# Designing an antibody Fv against a DUF1659 domain-containing protein from Anaeromicrobium

Target sequence: MINMAVTSQSKSTKFKIVYSLGLDKDGKEVKKTKTYSNLKHNASNEDVYAVASSLIGLQSNTALEVAKLNESELISE

Starting Fv, with heavy chain (HC) and light chain (LC) each numbered sequentially: VH: QVQLQQSAAELARPGASVKMSCKASGYIFPGDHIHWIKQRPGQGLEWIGYILPALGLTEYNQKFRDKTTLTADKSSSTAYMQLSSLTSEDSAVYYCARETVIGGALGYWGQGTLVTVSA VL: QAVVTQESALTTSPGETVTLTCRSSTGISPGDISINWVQEKPDHLFTGLIGGVSYRIPGVPARFSGSLIGDKAALTITGAQTEDEAIYFCALRHKGIRVFGGGTKLTVL

Predicted complex (target, then binder):
Amino acid sequence: MINMAVTSQSKSTKFKIVYSLGLDKDGKEVKKTKTYSNLKHNASNEDVYAVASSLIGLQSNTALEVAKLNESELISE
Amino acid sequence: QVQLQQSAAELARPGASVKMSCKASGYIFPGDHIHWIKQRPGQGLEWIGYILPALGLTEYNQKFRDKTTLTADKSSSTAYMQLSSLTSEDSAVYYCARETVIGGALGYWGQGTLVTVSA
Amino acid sequence: QAVVTQESALTTSPGETVTLTCRSSTGISPGDISINWVQEKPDHLFTGLIGGVSYRIPGVPARFSGSLIGDKAALTITGAQTEDEAIYFCALRHKGIRVFGGGTKLTVL
């Protein structure tokens, strides 16, 4: 039997915080993204959010976005 | 929607302690910082500190570090502030306020708890 | 620690544009862009208006806007209304703590 399935395998979980650095001379938001890796692939949304919230609290820039990033490898068998 | 309901006014004597509460509803309580702010009559606002309930993390204004203890109970969505060794300088209205992660806004405030310290 | 200074009082009229300012003794740098504007109405009714520099909290009327003007934070009320008569506090975040200004009493006549 030939195996025709494509499966996925969880590879990594990261999160990012998008910070405001203020406005440029044209009044547009200047953004900086920090990505944090080395999370366990099973980290909960609540735990990631709490860690992100704590990191935001230790610095002065305004957070504009918090996102959890999941990467999976697609495998043809 | 978002509501912060604070406990009733306190009348205390010098040297005593009081513990007040701030019960939150209408949002995901553990993930947002709860700030505490002092207002004396005719005075401005003084920032006391915050707690992040999800992690139990606190930061204090150094002026209040030996005066206050901030705690939270995630299961009841309630933050607490204890004031110790009360003096007349502690007579004030105390507010809790929610800071959102996005925007860093102190958008939602409790109604305040009046503390009166009298001999 | 920073000293945050606001006008003590301002007077405006309905329909006018008024700008309140907030200055830090240490200046406002890119790392201090978390600036709150808060409104106090009678009976200790506090409502947040602005976070970050210009983030208007959902439900806050569009006539309220936040900005930076030089080394100051500013709250502008475009087309002031009589219900805008209140005390306005700014707070900036400095090294993990918040520092409130003394508040501006806005009178709308």
């Amino acid at each position: 039997m030939i195996n025709m399935a494509v499966t996925s395998q969880s590879k990594s979980t990261k999160f990012k915080i998008v910070y405001s650095l203020g406005l440029d001379k044209d009044g547009k938001e200047v953004k900086k993204t920090k990505t944090y890796s080395n999370l366990k692939h099973n980290a909960s949304n609540e735990d990631v959010y709490a860690v992100a919230s704590s990191l935001i609290g230790l610095q002065s820039n305004t957070a504009l976005e918090v996102a959890k990033l999941n990467e999976s490898e697609l495998i043809s068998e | 929607q978002v509501q912060l309901q604070q406990s009733a006014a306190e009348l205390a004597r010098p040297g005593a302690s009081v513990k007040m509460s701030c019960k939150a509803s209408g949002y995901i309580f553990p993930g947002d910082h709860i700030h505490w702010i002092k207002q004396r009559p005719g005075q401005g606002l003084e920032w006391i500190g915050y707690i992040l309930p999800a992690l139990g993390l606190t930061e204090y204004n150094q002026k209040f570090r030996d005066k206050t203890t901030l705690t939270a109970d995630k299961s009841s969505s309630t933050a607490y502030m204890q004031l110790s060794s009360l003096t007349s300088e502690d007579s004030a209205v105390y507010y809790c306020a929610r800071e959102t992660v996005i925007g860093g806004a102190l958008g939602y405030w409790g109604q305040g708890t009046l503390v009166t310290v009298s001999a | 620690q920073a000293v945050v200074t606001q006008e003590s009082a301002l007077t405006t009229s309905p329909g006018e544009t008024v700008t309140l300012t907030c200055r830090s003794s240490t200046g406002i740098s890119p790392g201090d862009i978390s600036i709150n504007w808060v409104q106090e109405k009678p009976d200790h009714l506090f409502t947040g208006l602005i976070g970050g520099v210009s983030y208007r909290i959902p439900g806050v009327p569009a006539r309220f806007s936040g900005s930076l003007i030089g080394d100051k934070a500013a709250l502008t009320i475009t087309g002031a209304q009589t219900e805008d008569e209140a005390i306005y506090f700014c707070a900036l975040r400095h090294k993990g703590i918040r520092v409130f200004g003394g508040g501006t009493k806005l009178t709308v006549l």

All structures and binding outcomes here are computed, and none has been measured.

## 1. HC Y50R

In CDR-H2, HC Y50 grazes G57 on the target's helix. What happens when arginine replaces it?

Result: Predicted binding is essentially unchanged, and the starting design remains the template, the best design so far. HC R50 hydrogen-bonds to the backbone of target G57. The cost of taking a charged group out of water may offset that bond.

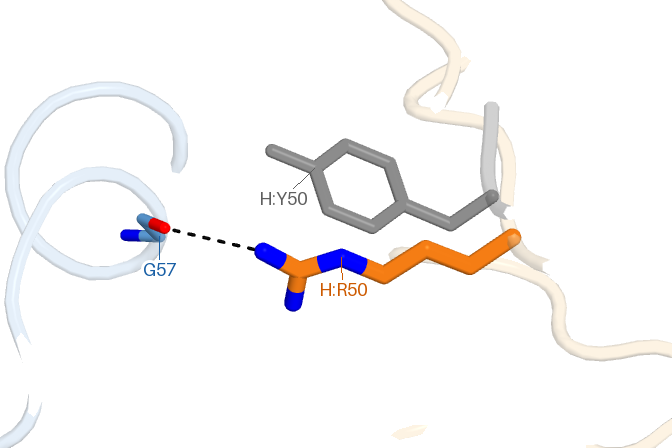
HC Y50R near target G57, with the old side chain gray, the new one orange and target residues blue. Each close-up shows one of several predicted models, with close polar atoms joined by dashes; the discussion ignores those that don't recur across predictions.

## 2. HC L52E + LC G31Y + LC S34R

HC L52 rests against target S53 and S54. In CDR-L1, LC G31 brushes target S60 and N61, while LC S34 hydrogen-bonds to target T62. How does this mutant compare?

Result: It is a poorer predicted binder and is dropped. LC R34 keeps the T62 bond, but HC E52 and LC Y31 make no lasting contact. The pose shifts, costing HC G31 and HC D32 their hydrogen bonds to the target helix. A charge may suit that surface less than leucine, though no substitution is tested alone.

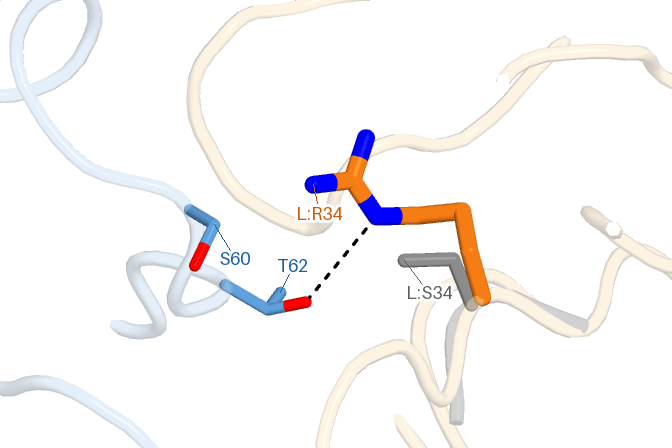
LC S34R with target S60 and T62, the old binder overlaid on the new pose.

## 3. LC G96D

LC G96, in CDR-L3, has no consistent contact with the target. What does aspartate do here?

Result: The substitution is predicted to boost binding, and this mutant becomes the template. LC D96 only skims target S60, but the pose shifts. HC L55, V101 and I102 gain hydrophobic contacts with target L58, I56 and A63, respectively. HC D32 loses its bond to target Y49, and HC L52 leaves target S53 and S54. The benefit probably comes indirectly, through this reseating.

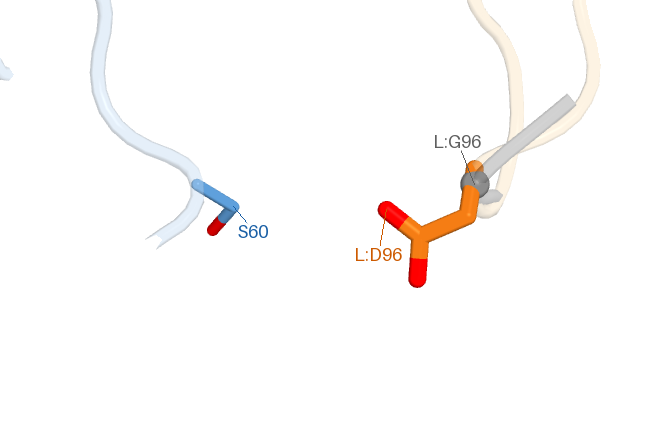
LC G96D with target S60, the old binder overlaid on the new pose.

## 4. LC D32G

LC D32, in CDR-L1, also makes no regular target contact. What follows from removing its side chain?

Result: Predicted binding diminishes, so the template stays. LC G32 lightly touches target S60 and N61, which does not explain the decline. Glycine may make the loop too flexible in this setting.

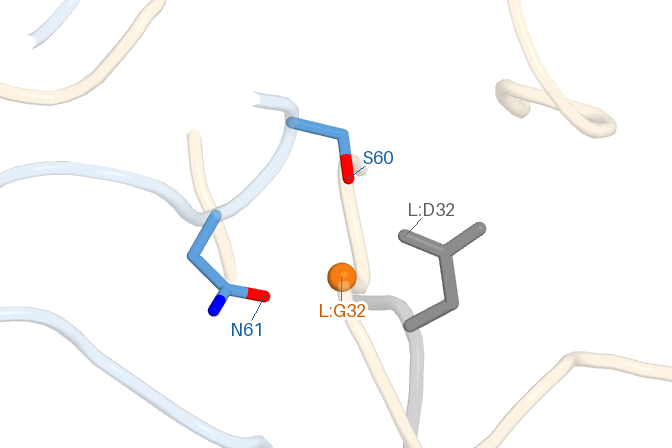
LC D32G beside target S60 and N61.

## 5. HC I102Q

HC I102, in CDR-H3, lies against target A63 and the strand formed by L64, E65 and V66. How does glutamine fare there?

Result: The mutant is a far poorer predicted binder and is discarded. It cannot be placed reliably on the target. This lone substitution swaps a branched hydrocarbon for a polar amide, suggesting that the interface depends on isoleucine's fit against this largely nonpolar patch.

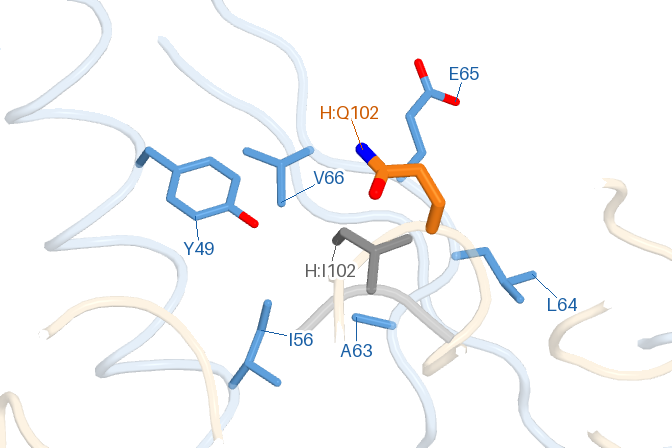
HC I102Q with target Y49, I56 and A63 through V66.

## 6. HC P30Q + HC V101M + LC G52T

HC P30, in CDR-H1, has no stable target contact. HC V101 sits against target S53 and I56, and LC G52, in CDR-L2, grazes target T62. What is their combined effect?

Result: Predicted binding falls sharply, no dependable pose emerges, and the template is kept. Methionine may be too long for valine's place on the helix, but replacing proline or glycine could also reshape a loop.

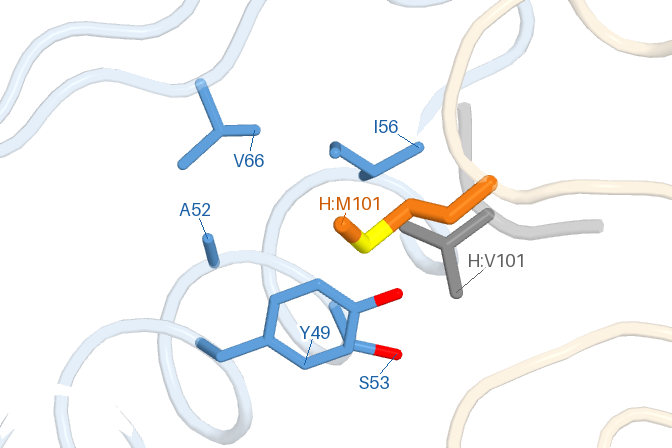
HC V101M among target Y49, A52, S53, I56 and V66.

## 7. HC G103S + LC I33L + LC V53I

HC G103 forms a backbone-to-backbone hydrogen bond with target A63. LC I33 leans on target L23, and LC V53 brushes target L23 and E29. What do these conservative substitutions do?

Result: Together they are predicted to diminish binding greatly, and none is kept. The binder's position becomes uncertain, leaving no contacts to interpret. Packing around target L23 may be sensitive to shape, although HC G103S could also contribute.

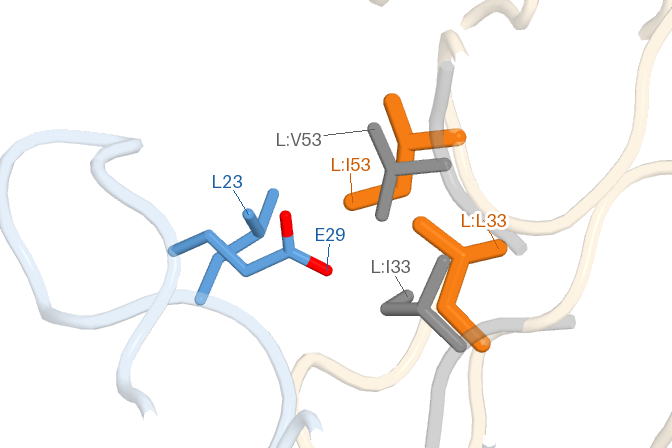
LC I33L + LC V53I near target L23 and E29.

## 8. HC G31K

HC G31, in CDR-H1, just reaches target S53. What if it carries a long, positively charged side chain?

Result: This is a much poorer predicted binder, so glycine stays. HC K31 only skims target A50, S53 and S54, while LC P30 loses its backbone hydrogen bond with target L23. Lysine close to the helix may nudge the whole Fv, disturbing the other chain's grip.

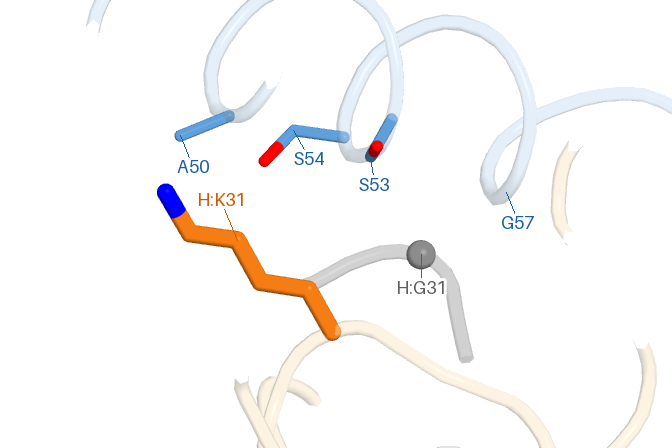
HC G31K with target A50, S53, S54 and G57.

## 9. LC G31S + LC S54R + LC K95G

LC G31 lightly touches target L21 and G22. Neither LC S54, in CDR-L2, nor LC K95, in CDR-L3, holds a target contact. Where does this combination leave binding?

Result: The mutant is a better predicted binder and takes over as the template. LC R54 hydrogen-bonds to the backbone of target G27, LC S31 now also brushes target L23, and LC G95 makes no steady contact. Arginine's long reach is a plausible explanation, but its contribution is not isolated.

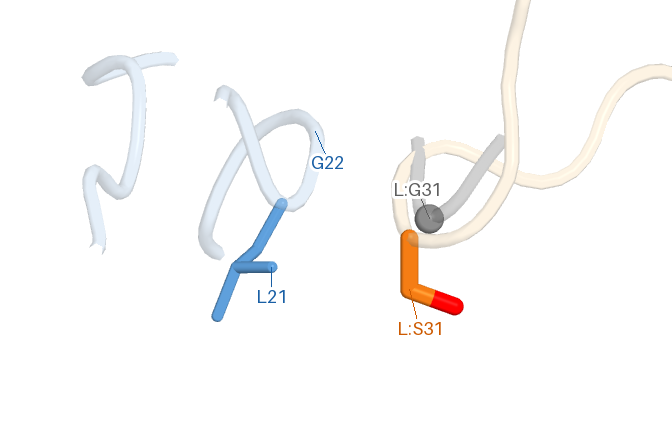
LC G31S beside target L21 and G22.

## 10. LC I28A

LC I28 lies in CDR-L1 without a persistent target contact. What comes of trimming it to alanine?

Result: Predicted binding drops steeply, and isoleucine is retained. LC A28 also stays off the target. LC R54 gains a salt bridge with target E29, but LC P30 loses its backbone bond with target L23. Isoleucine probably supports the loop that presents this proline.

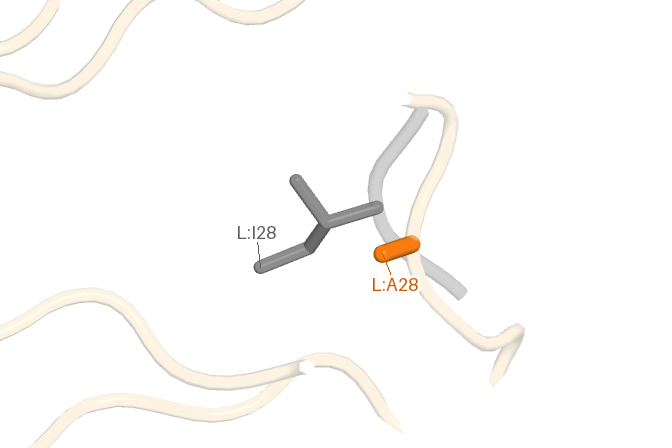
LC I28A, with no target residue close enough to draw.

## 11. HC G103Y + LC D32G + LC I33H

HC G103 bonds through its backbone to target A63. LC D32 has no firm contact, and LC I33 now grazes target T62. How does this set perform?

Result: Predicted binding is about level, so the template stands. HC Y103 keeps the backbone bond and rests on target L64, showing that a large side chain can fit. LC H33 skims target S60 and N61, and LC G32 makes no lasting contact. As the pose shifts, HC contacts move from target I56, G57 and L58 toward S53 and S54. Gains and losses may cancel.

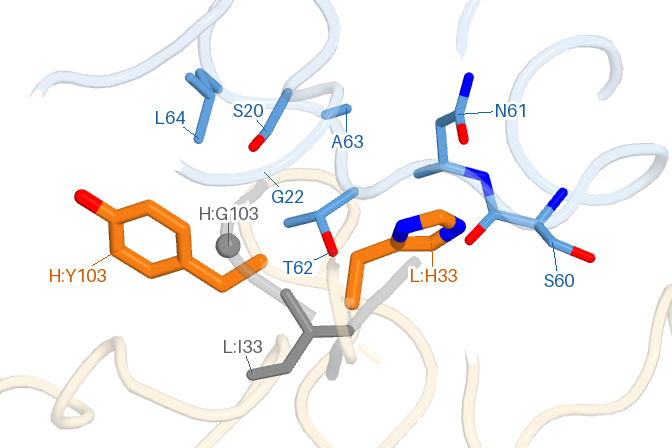
HC G103Y + LC I33H with target S20, G22 and S60 through L64.

## 12. HC I102F + LC S31W + LC I33K

HC I102 lies along target L64, E65 and V66. LC S31 brushes target L21 through L23, and LC I33 brushes target T62. What do larger side chains bring?

Result: They make a far poorer predicted binder with no trustworthy pose, and the template is unchanged. Phenylalanine is hydrophobic, but its ring may fit badly in isoleucine's place. Either CDR-L1 substitution could also be responsible.

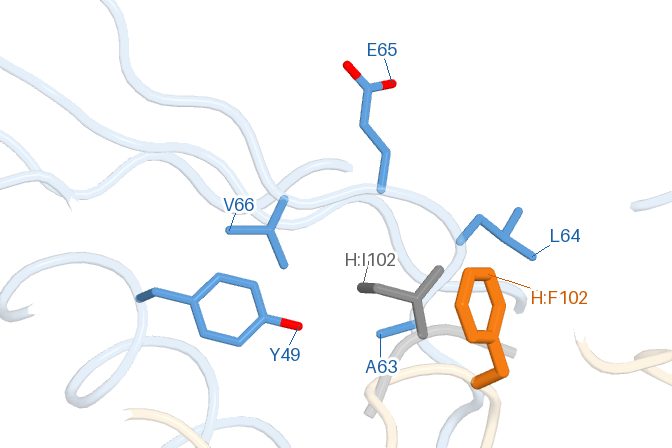
HC I102F with target Y49 and A63 through V66.

## 13. HC I102M + LC P30F + LC I33N

HC I102 contacts the target's L64 strand, and LC I33 lightly meets target T62. LC P30 both nestles against target L23 and shares a backbone hydrogen bond with it. What happens when all three change?

Result: The substitutions are predicted to diminish binding severely and are set aside. The binding mode is unresolved. Contacts on both chains change at once, so flexible methionine and the loss of rigid proline are both suspects.

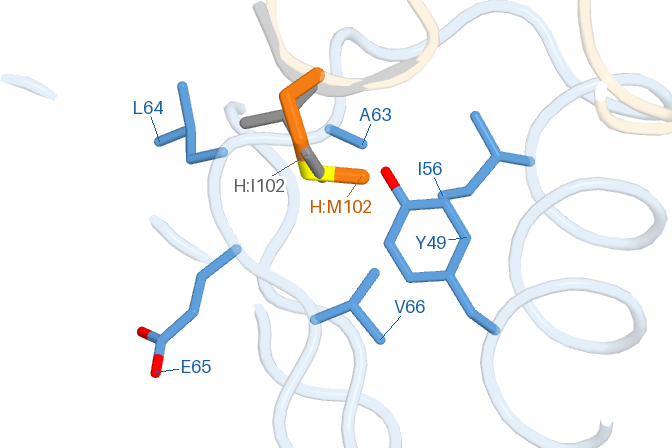
HC I102M with target Y49, I56 and A63 through V66.

## 14. HC L55I + HC I102L + LC G52R

HC L55, in CDR-H2, rests on target L58. HC I102 covers target L64 through V66, and LC G52 grazes target T62. How do two isomer swaps and an arginine fare?

Result: The mutant is a much poorer predicted binder and is not adopted. HC I55 only brushes target L58, and HC L102 meets target A63 through E65 but leaves V66. LC R52 hydrogen-bonds to target S20 and forms a salt bridge with E29, while framework residue LC L68 loses target L23. The new polar contacts may not repay the disturbed hydrophobic packing.

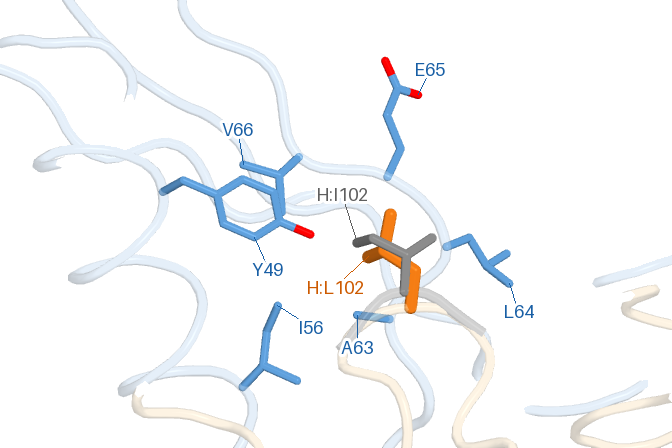
HC I102L with target Y49, I56 and A63 through V66.

## 15. HC V101L + HC G103K + LC S31R

HC V101 contacts target S53 and I56, HC G103 bonds to target A63, and LC S31 skims target L21 through L23. What is the effect of lengthening each?

Result: Binding is predicted to diminish, and the template remains. HC L101 adds target Y49, HC K103 keeps the backbone bond, and LC R31 brushes only target L21 and G22. LC Y55 also gains a hydrogen bond to target E29. These contacts do not account for the decline.

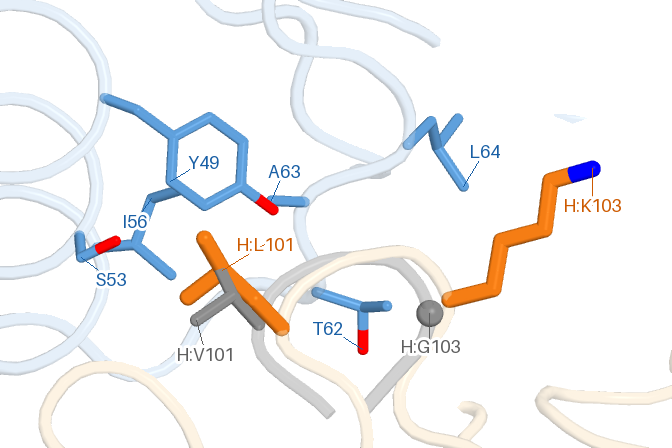
HC V101L + HC G103K with target Y49, S53, I56, T62, A63 and L64.

## 16. HC I102D + LC R54P + LC Y55P

HC I102 sits on the target's L64 strand. In CDR-L2, LC R54 bonds to target G27 and LC Y55 grazes target L64. What do an acid and two prolines do?

Result: Predicted binding is greatly diminished, and the mutant is dropped. The Fv adopts a different pose, with HC D102 brushing target L21 and the prolines meeting target K32. Aspartate probably suits the nonpolar patch poorly, and consecutive prolines may distort CDR-L2.

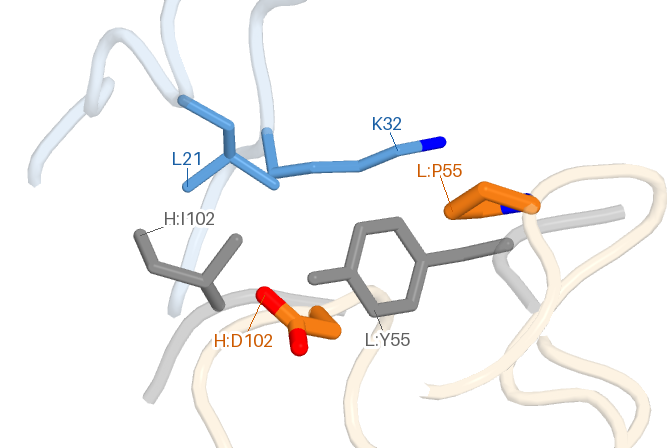
HC I102D + LC Y55P with target L21 and K32, the old binder overlaid on the new pose.

## 17. HC L52W + LC G52M + LC Y55W

HC L52 rests against target G57. LC G52 and LC Y55 lightly touch target T62 and L64, respectively. How does the interface respond to these hydrophobic replacements?

Result: This is a far poorer predicted binder, leaving the template in place. HC W52 spreads over target S54, G57 and L58, LC M52 presses on target T62, and LC W55 has no steady contact. Crowding at either position 52 is possible, but the contacts do not settle the cause.

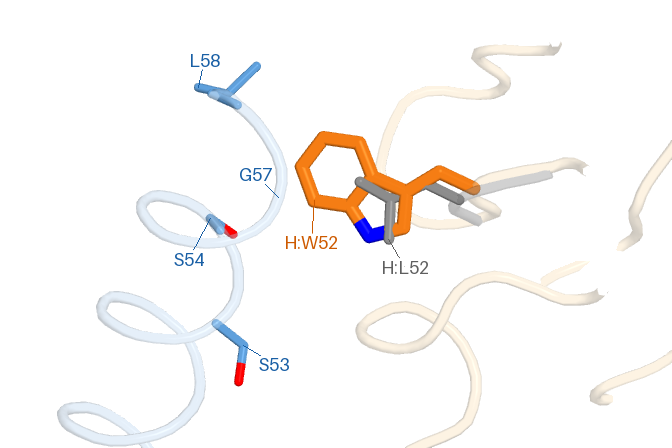
HC L52W with target S53, S54, G57 and L58.

## 18. HC L52M + HC L55I + LC Y55W

HC L52 and HC L55 lie against target G57 and L58, respectively, while LC Y55 brushes target L64. What does this combination yield?

Result: It is predicted to boost binding and becomes the template. HC M52 covers target G57 and L58, while HC I55 and LC W55 only graze target L58 and L64. HC G31 regains its backbone bond to target S53, and HC H33 bonds to the backbone of target G57. Flexible methionine may let the HC settle against the helix. HC L55I and LC Y55W also appeared in mutants 14 and 17, so those predicted losses more likely arose from the accompanying substitutions.

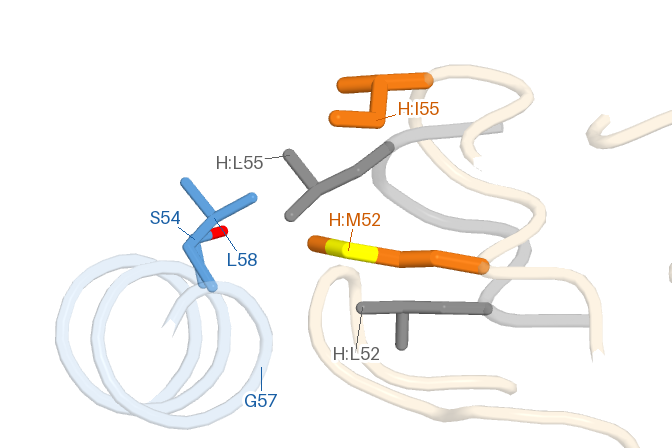
HC L52M + HC L55I with target S54, G57 and L58.

## What the target wants from a binder

Mutant 18 is the best design overall, a far better predicted binder than the start, with a confidently modelled interface. It carries HC L52M + HC L55I + LC G31S + LC S54R + LC Y55W + LC K95G + LC G96D.

Final sequence: VH: QVQLQQSAAELARPGASVKMSCKASGYIFPGDHIHWIKQRPGQGLEWIGYIMPAIGLTEYNQKFRDKTTLTADKSSSTAYMQLSSLTSEDSAVYYCARETVIGGALGYWGQGTLVTVSA VL: QAVVTQESALTTSPGETVTLTCRSSTGISPSDISINWVQEKPDHLFTGLIGGVRWRIPGVPARFSGSLIGDKAALTITGAQTEDEAIYFCALRHGDIRVFGGGTKLTVL

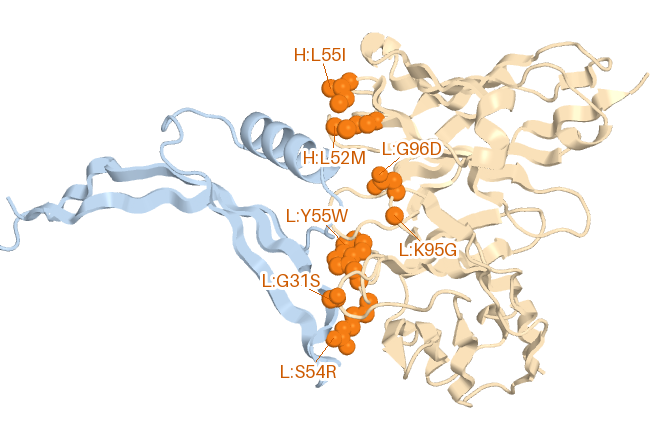
The final complex, with the target pale blue, the binder pale orange and side chains that differ from the start as orange spheres.

Along target A63 through V66, the predictions favor branched, hydrophobic HC I102. Every mutant replacing it fares far worse, though only glutamine is tested alone. The neighboring HC 103 bonds to target A63 through its backbone and can accommodate more than glycine.

On the target helix, the predictions favor glycine at HC 31, compact HC V101 against S53 and I56, and a flexible nonpolar side chain such as HC M52 over G57 and L58. HC F29 and P30 cover target Y49 and A50, and HC H33 bonds to the G57 backbone.

Around target L23, they favor a hydrophobic cluster of LC P30, I33, V53 and L68, apparently supported by LC I28. LC R54 reaches the backbone of target G27, while LC R93 rests against target S60 and aspartate is preferred to glycine at LC 96.

The predictions argue against polar residues at HC 102, lysine at HC 31, trimming LC I28 and, less certainly, enlarging LC G52. Extra hydrogen bonds or salt bridges do not by themselves improve predicted binding, so the fit of these hydrophobic contacts and the shape of their loops come first.